The surface this minibinder covered on its target, an ArsR family transcriptional regulator from Eubacteriales, was largely helical and largely polar. It ran from a group of charged side chains, across a pair of histidines, to a threonine-bearing patch where a loop met a helix. All the structures and outcomes described here were computed, and none was measured in an experiment.

Target sequence: MSNKYAENVGLFKALADMNRLMIVDMLSCGELCACNILEKFHITQPTLSHHMKILCDCGLVSGRKEGKWMYYSLNSEKVQDFKNFLCAITIDKEDCICKEGECNCGKE

Starting binder sequence: LEFARRLLRLVKEGIARLDIMESIVRSMHAAIKAKMEKGQASSGEITQYYTYDRTLDEITDRKDFLYFLHDLLVEYIKQEEANQ

Co-folded model of the target and the binder:
């Protein structure tokens, strides 16, 4: 069931946290080791692992292990798809889902 | 200090309980999803699927808060131990 709304709801849920937003912002500069992220945020490794699992599970972040450390980077394709989705649902367009059928909301 | 250490143990226990609950809910959620993909889910199962999805969101919110508390307590205990 590939639905653009269902796919993107997961991304919104993953980003509904201040630490995860800041982590994504940090990764916009390039791949980072978990150690760099831990140092910046003054958080413990279990806390980082929790946040990174959420970001990886939704597809926004990719992780790779090198030695004893995890390295994280943004999935640029997924980020671009997310930006495109937000744009598409916020512009006035001929094929919006409400225009394809009758809307009864607001009737007295 | 002893109160903070007790609270940290309770926070860790809370996280562990939420991990167990999450695992159970994810298993049931995935089972229904598989049925839905095959067109074999009843209307009641479909309703329960979205209920589990909401439950998983609530678990995430609670774990976010407990991890925040965990880190605050770890830092507080670390500072108090360094001052001894």
């Amino acid at each position: 069931m590939s639905n653009k709304y269902a796919e993107n709801v997961g991304l919104f849920k993953a980003l509904a946290d201040m630490n995860r937003l800041m982590i994504v912002d940090m990764l916009s500069c390039g791949e980072l080791c978990a150690c760099n992220i831990l140092e910046k945020f003054h958080i413990t490794q279990p806390t980082l692992s929790h946040h990174m699992k959420i970001l990886c599970d939704c597809g926004l972040v990719s992780g790779r292990k090198e030695g004893k450390w995890m390295y994280y980077s943004l999935n640029s394709e997924k980020v671009q798809d997310f930006k495109n989705f937000l744009c598409a649902i916020t512009i006035d367009k001929e094929d919006c889902i409400c225009k394809e059928g009758e809307c009864n909301c607001g009737k007295e | 200090l002893e109160f903070a250490r007790r609270l940290l143990r309770l926070v860790k226990e809370g996280i562990a309980r939420l991990d167990i609950m999450e695992s159970i809910v994810r298993s049931m959620h995935a089972a229904i999803k598989a049925k839905m993909e095959k067109g074999q889910a009843s209307s009641g199962e479909i309703t329960q699927y979205y209920t589990y999805d909401r439950t998983l969101d609530e678990i995430t919110d609670r774990k976010d808060f407990l991890y925040f508390l965990h880190d605050l307590l770890v830092e507080y205990i670390k500072q108090e131990e360094a001052n001894q």

The binder met the target with its second helix. Its Asp53 and Asp57 formed salt bridges with the target's Lys13. Its Asp64 paired with the target's Arg20 and hydrogen-bonded to His50, while lying near the like charge of Asp17. The binder's Lys63 also leaned on His50, and its Tyr67 lay across the target's Pro46, Thr47 and His50. Farther along, binder His70 touched target Thr44, and binder Asp71 rested against Ile43 and Thr47, with hydrogen bonds to both threonines.

Each variant was made from the best design so far, the incumbent, a role first held by the starting design.

The first variant, D53Y/D57E/D71I, was strongly disfavored by the calculation. It removed one negative charge facing the target's Lys13, lengthened the side chain carrying the other, and put a hydrocarbon where Asp71 had hydrogen-bonded to the threonines. No reliable bound arrangement emerged, so the new contacts were unknown, and the blame could not be divided among the changes.

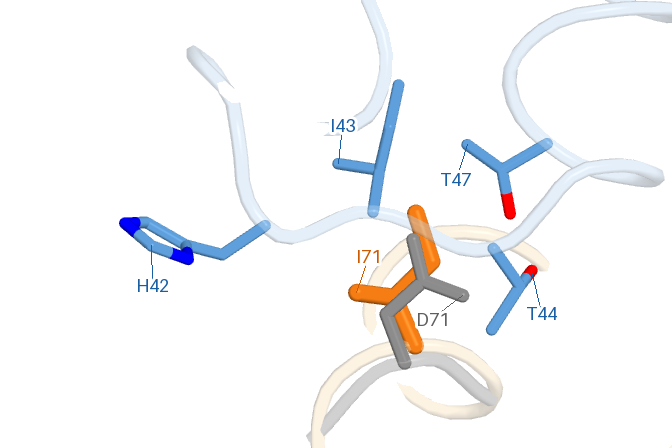
D71I overlaid on the incumbent's pose near target His42, Ile43, Thr44 and Thr47, with the old side chain gray, the new one orange and target residues blue. These views use one predicted model apiece and draw its polar contacts as dashes; the text counts only contacts that most of the models share.

D57I, a single change, came out far behind in the prediction. The binder's Asp57 had both lain against the target's Lys13 and paired with its charge. Isoleucine could offer packing but no charge, and the model no longer placed the binder with confidence, suggesting that the salt bridge mattered.

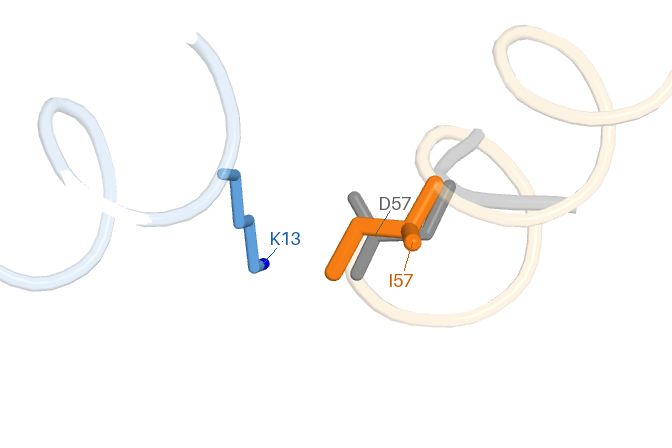
D57I overlaid on the incumbent's pose beside target Lys13.

K63H/D64S/D71H was much less likely to bind, by the model, and had no dependable pose. Serine at 64 gave up the charge that had paired with the target's Arg20, while histidine rings replaced a flexible lysine beside His50 and a compact carboxylate beside the threonines. Any of these could have contributed.

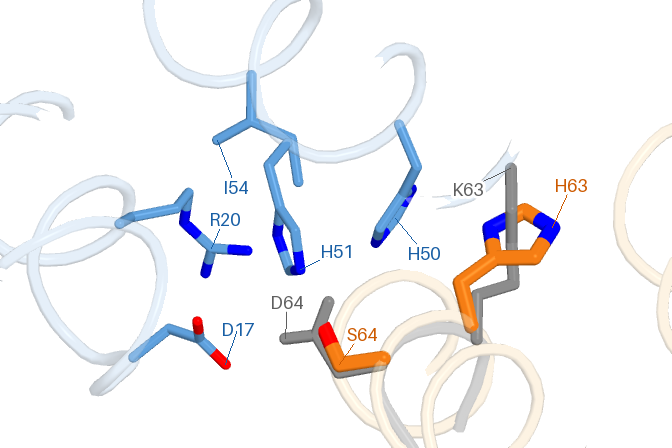
D64S and K63H overlaid on the incumbent's pose among target Asp17, Arg20, His50, His51 and Ile54.

With T55Q, the binder was predicted to bind far more weakly. Thr55 sat in the binder's second helix without any lasting contact with the target, yet the variant could not be docked convincingly. The contacts did not explain this loss.

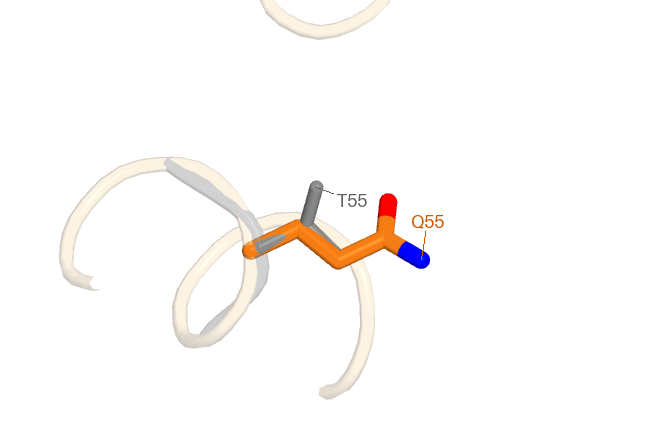
T55Q overlaid on the incumbent's pose, with no target residue close enough to draw.

Next came H70L, which the calculation heavily disfavored. The histidine had rested on the target's Thr44, and leucine exchanged its polar ring for a branched hydrocarbon. The predicted complex was too uncertain to show where that new side chain went.

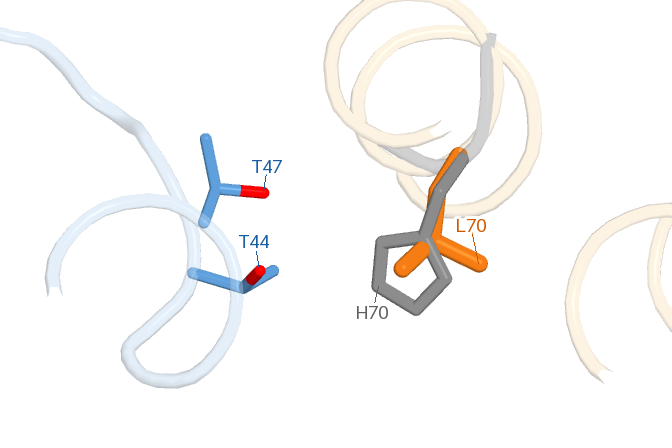
H70L overlaid on the incumbent's pose near target Thr44 and Thr47.

K63Y/D64Y/Y67S fell far behind the incumbent in the prediction. It put bulky rings at two positions facing the target's His50, removed the salt bridge to Arg20, and took away the ring that had covered Pro46, Thr47 and His50. Both crowding and lost packing were plausible causes, but there was no trustworthy pose to judge by.

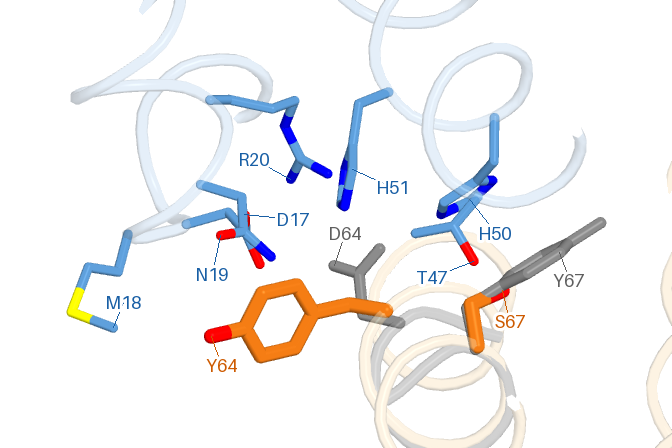
D64Y and Y67S overlaid on the incumbent's pose with target Asp17, Met18, Asn19, Arg20, Thr47, His50 and His51.

Q40E/H70L/K78Q was strongly favored by the calculation and became the incumbent. Neither binder position 40, in a loop, nor 78, in the second helix, made steady contact with the target before or after. Leu70 only grazed the target's Thr44, Pro46 and Thr47. The gains appeared nearby, where binder Asp71 added a hydrogen bond to the backbone of Thr44 and binder Val74 settled against the same residue.

Since H70L alone had done so poorly, the improvement depended on at least one of its companions. Both made the binder more negative, which might have suited a site bearing lysine and arginine, but neither was tried alone. All three changes were carried forward.

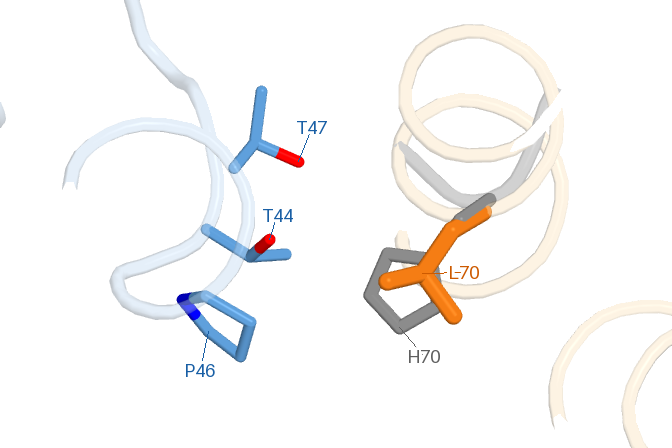
H70L beside target Thr44, Pro46 and Thr47.

On this new background, D71N was predicted to bind much more weakly, and the model lost confidence in the binder's placement. Asp71 had hydrogen-bonded to the target's Thr44 and Thr47, including the Thr44 backbone. Asparagine is nearly the same size but is neutral and trades an accepting oxygen for a donating nitrogen. The site therefore seemed to need the carboxylate itself.

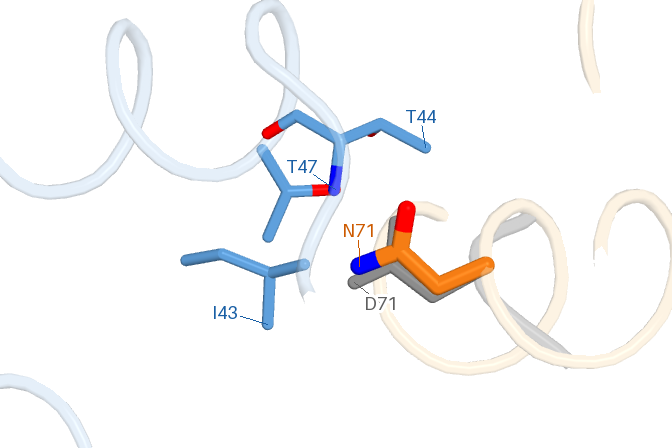
D71N overlaid on the incumbent's pose near target Ile43, Thr44 and Thr47.

R54Q came out about level in the prediction and was not kept. Neither side chain at this second-helix position held a contact with the target. The binder's Leu70 and Asp71 both gained packing against the target's Thr44, without any evident benefit.

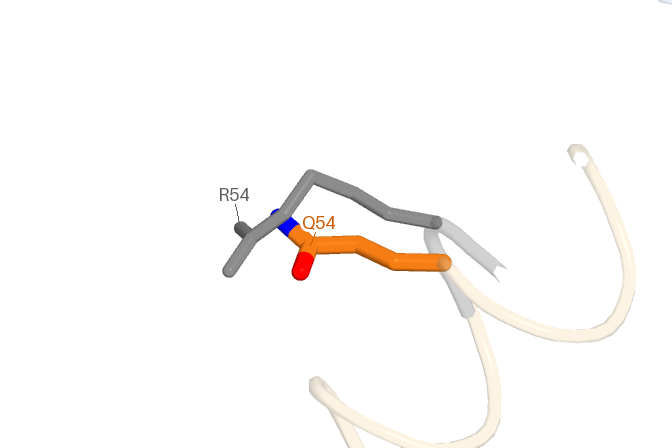
R54Q, with no target residue near enough to appear.

L7R came out ahead in the prediction and joined the incumbent. Position 7 lay in the binder's first helix and had no steady target contact as either leucine or arginine. Binder Leu70 and Asp71 again closed onto the target's Thr44, but R54Q had produced the same gains to no advantage, so the contacts left this improvement unexplained.

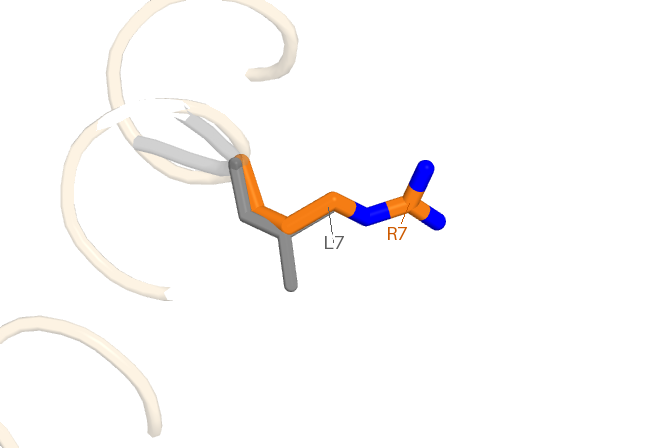
L7R, with no target residue within drawing distance.

The model rated D53Q/Y67H/V74L far less likely to bind and found no convincing pose for it. The changes removed a salt bridge to the target's Lys13, shrank the ring lying over Pro46, Thr47 and His50, and enlarged the side chain against Thr44. With the middle and both ends of the interface altered, no single cause could be identified.

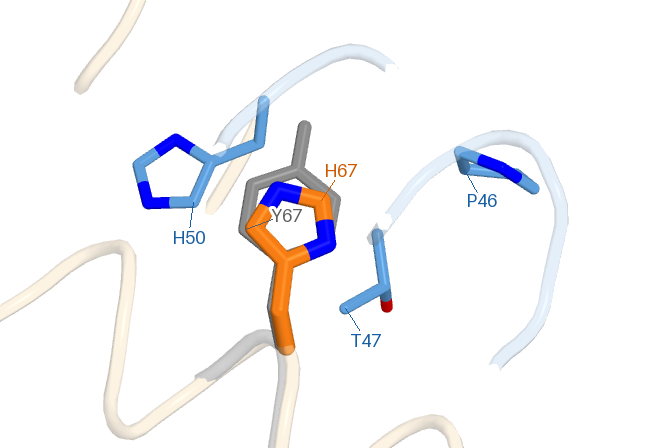
Y67H overlaid on the incumbent's pose against target Pro46, Thr47 and His50.

K63L left the prediction essentially unchanged, and the incumbent kept its lysine. Leucine leaned on the target's His50 as lysine had. That contact probably relied on the hydrocarbon portion of the side chain, with little need for the positive tip.

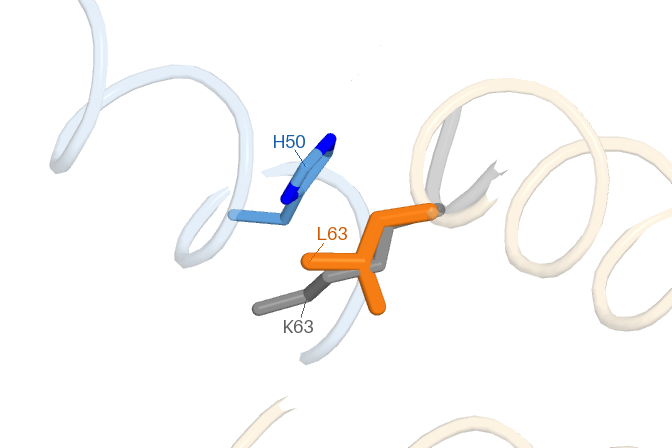
K63L next to target His50.

F3E/K33G/S43R was neither favored nor disfavored by the calculation, and was set aside. Binder positions 3 and 33 lay in the first helix and 43 in the second. None engaged the target steadily before or after, which was consistent with their tolerating such different chemistry.

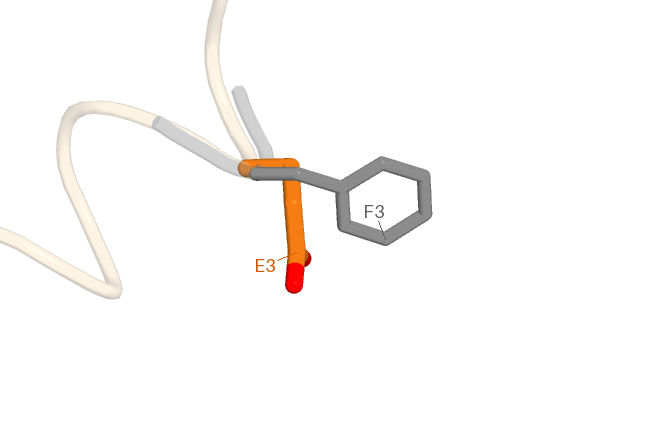
F3E, with no target residue close enough to show.

F3E/G14E/R26K, all in the binder's first helix, was predicted to bind about as well as the incumbent, which stayed in place. Positions 3 and 14 made no lasting target contact. Binder Arg26 had sat near the like charge of the target's Lys53, and Lys26 kept that neighbor while adding a salt bridge to the target's own Asp57. In this combination, the extra charge pair brought no net gain.

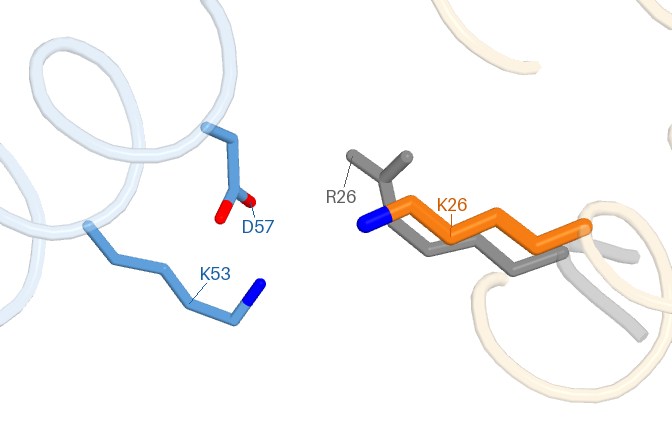
R26K near target Lys53 and Asp57.

D64F was sharply disfavored by the calculation, which gave it no reliable pose. Phenylalanine removed a possible repulsion from the target's Asp17, but it could form neither the salt bridge to Arg20 nor the hydrogen bond to His50. Those interactions may have outweighed the repulsion, or the ring may have been too large for this polar spot.

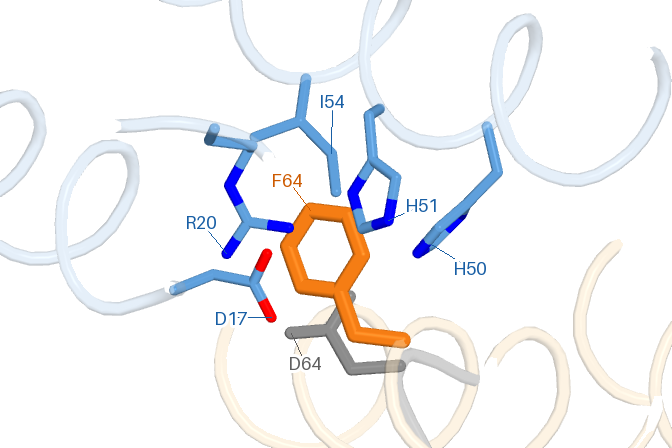
D64F overlaid on the incumbent's pose among target Asp17, Arg20, His50, His51 and Ile54.

D71I, this time alone, came out far behind in the prediction, with the binder's position left uncertain. Asp71 had nestled against the target's Ile43, Thr44 and Thr47. Isoleucine might have suited Ile43, but its side chain could not hydrogen-bond to the threonines. Together with D71N, this suggested that neither similar shape nor hydrophobic packing could replace the carboxylate.

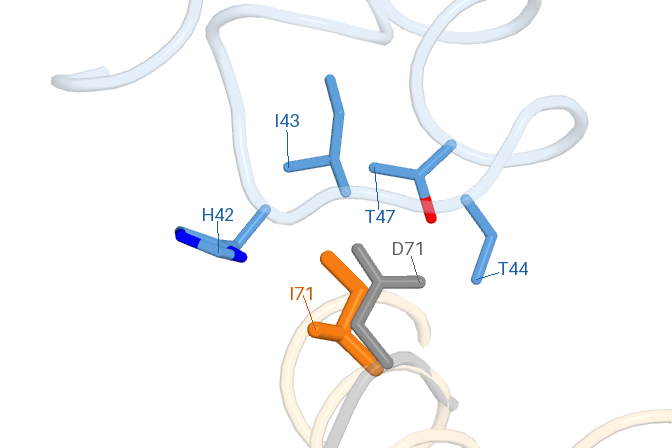
D71I overlaid on the incumbent's pose beside target His42, Ile43, Thr44 and Thr47.

The best design overall carried L7R/Q40E/H70L/K78Q. The calculation favored it over the start by a wide margin and modelled its interface with confidence, although Leu70 was the only changed residue in steady contact with the target.

Final binder sequence: LEFARRRLRLVKEGIARLDIMESIVRSMHAAIKAKMEKGEASSGEITQYYTYDRTLDEITDRKDFLYFLLDLLVEYIQQEEANQ

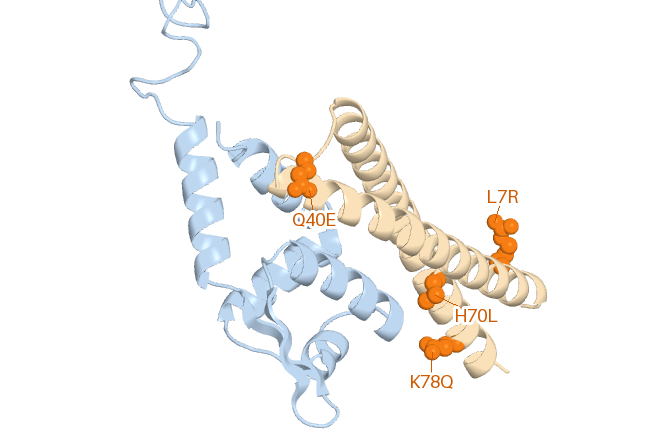
The whole final complex, with the target pale blue, the binder pale orange and side chains that differ from the start as orange spheres.

Against this target, the predictions favored a helix presenting well-placed aspartates. The clearest cases were binder Asp57 facing the target's Lys13, Asp64 facing Arg20 and His50, and Asp71 facing Thr44 and Thr47. Hydrophobic replacements were strongly disfavored at all three, as was even asparagine at 71. Binder Asp53 and the broad aromatic ring of Tyr67 also looked worth keeping, though they were only changed in combinations.

Around those anchors, the predictions accepted lysine or leucine at binder position 63 against the target's His50, and the best design set nonpolar Leu70 and Val74 against Thr44. Leu70 was favored only in the company of Glu40 and Gln78, and Arg7 added a further gain. Positions without target contacts were not automatically safe to alter, as T55Q showed. Above all, the predictions argued against trading the interface's carboxylates for hydrophobic bulk.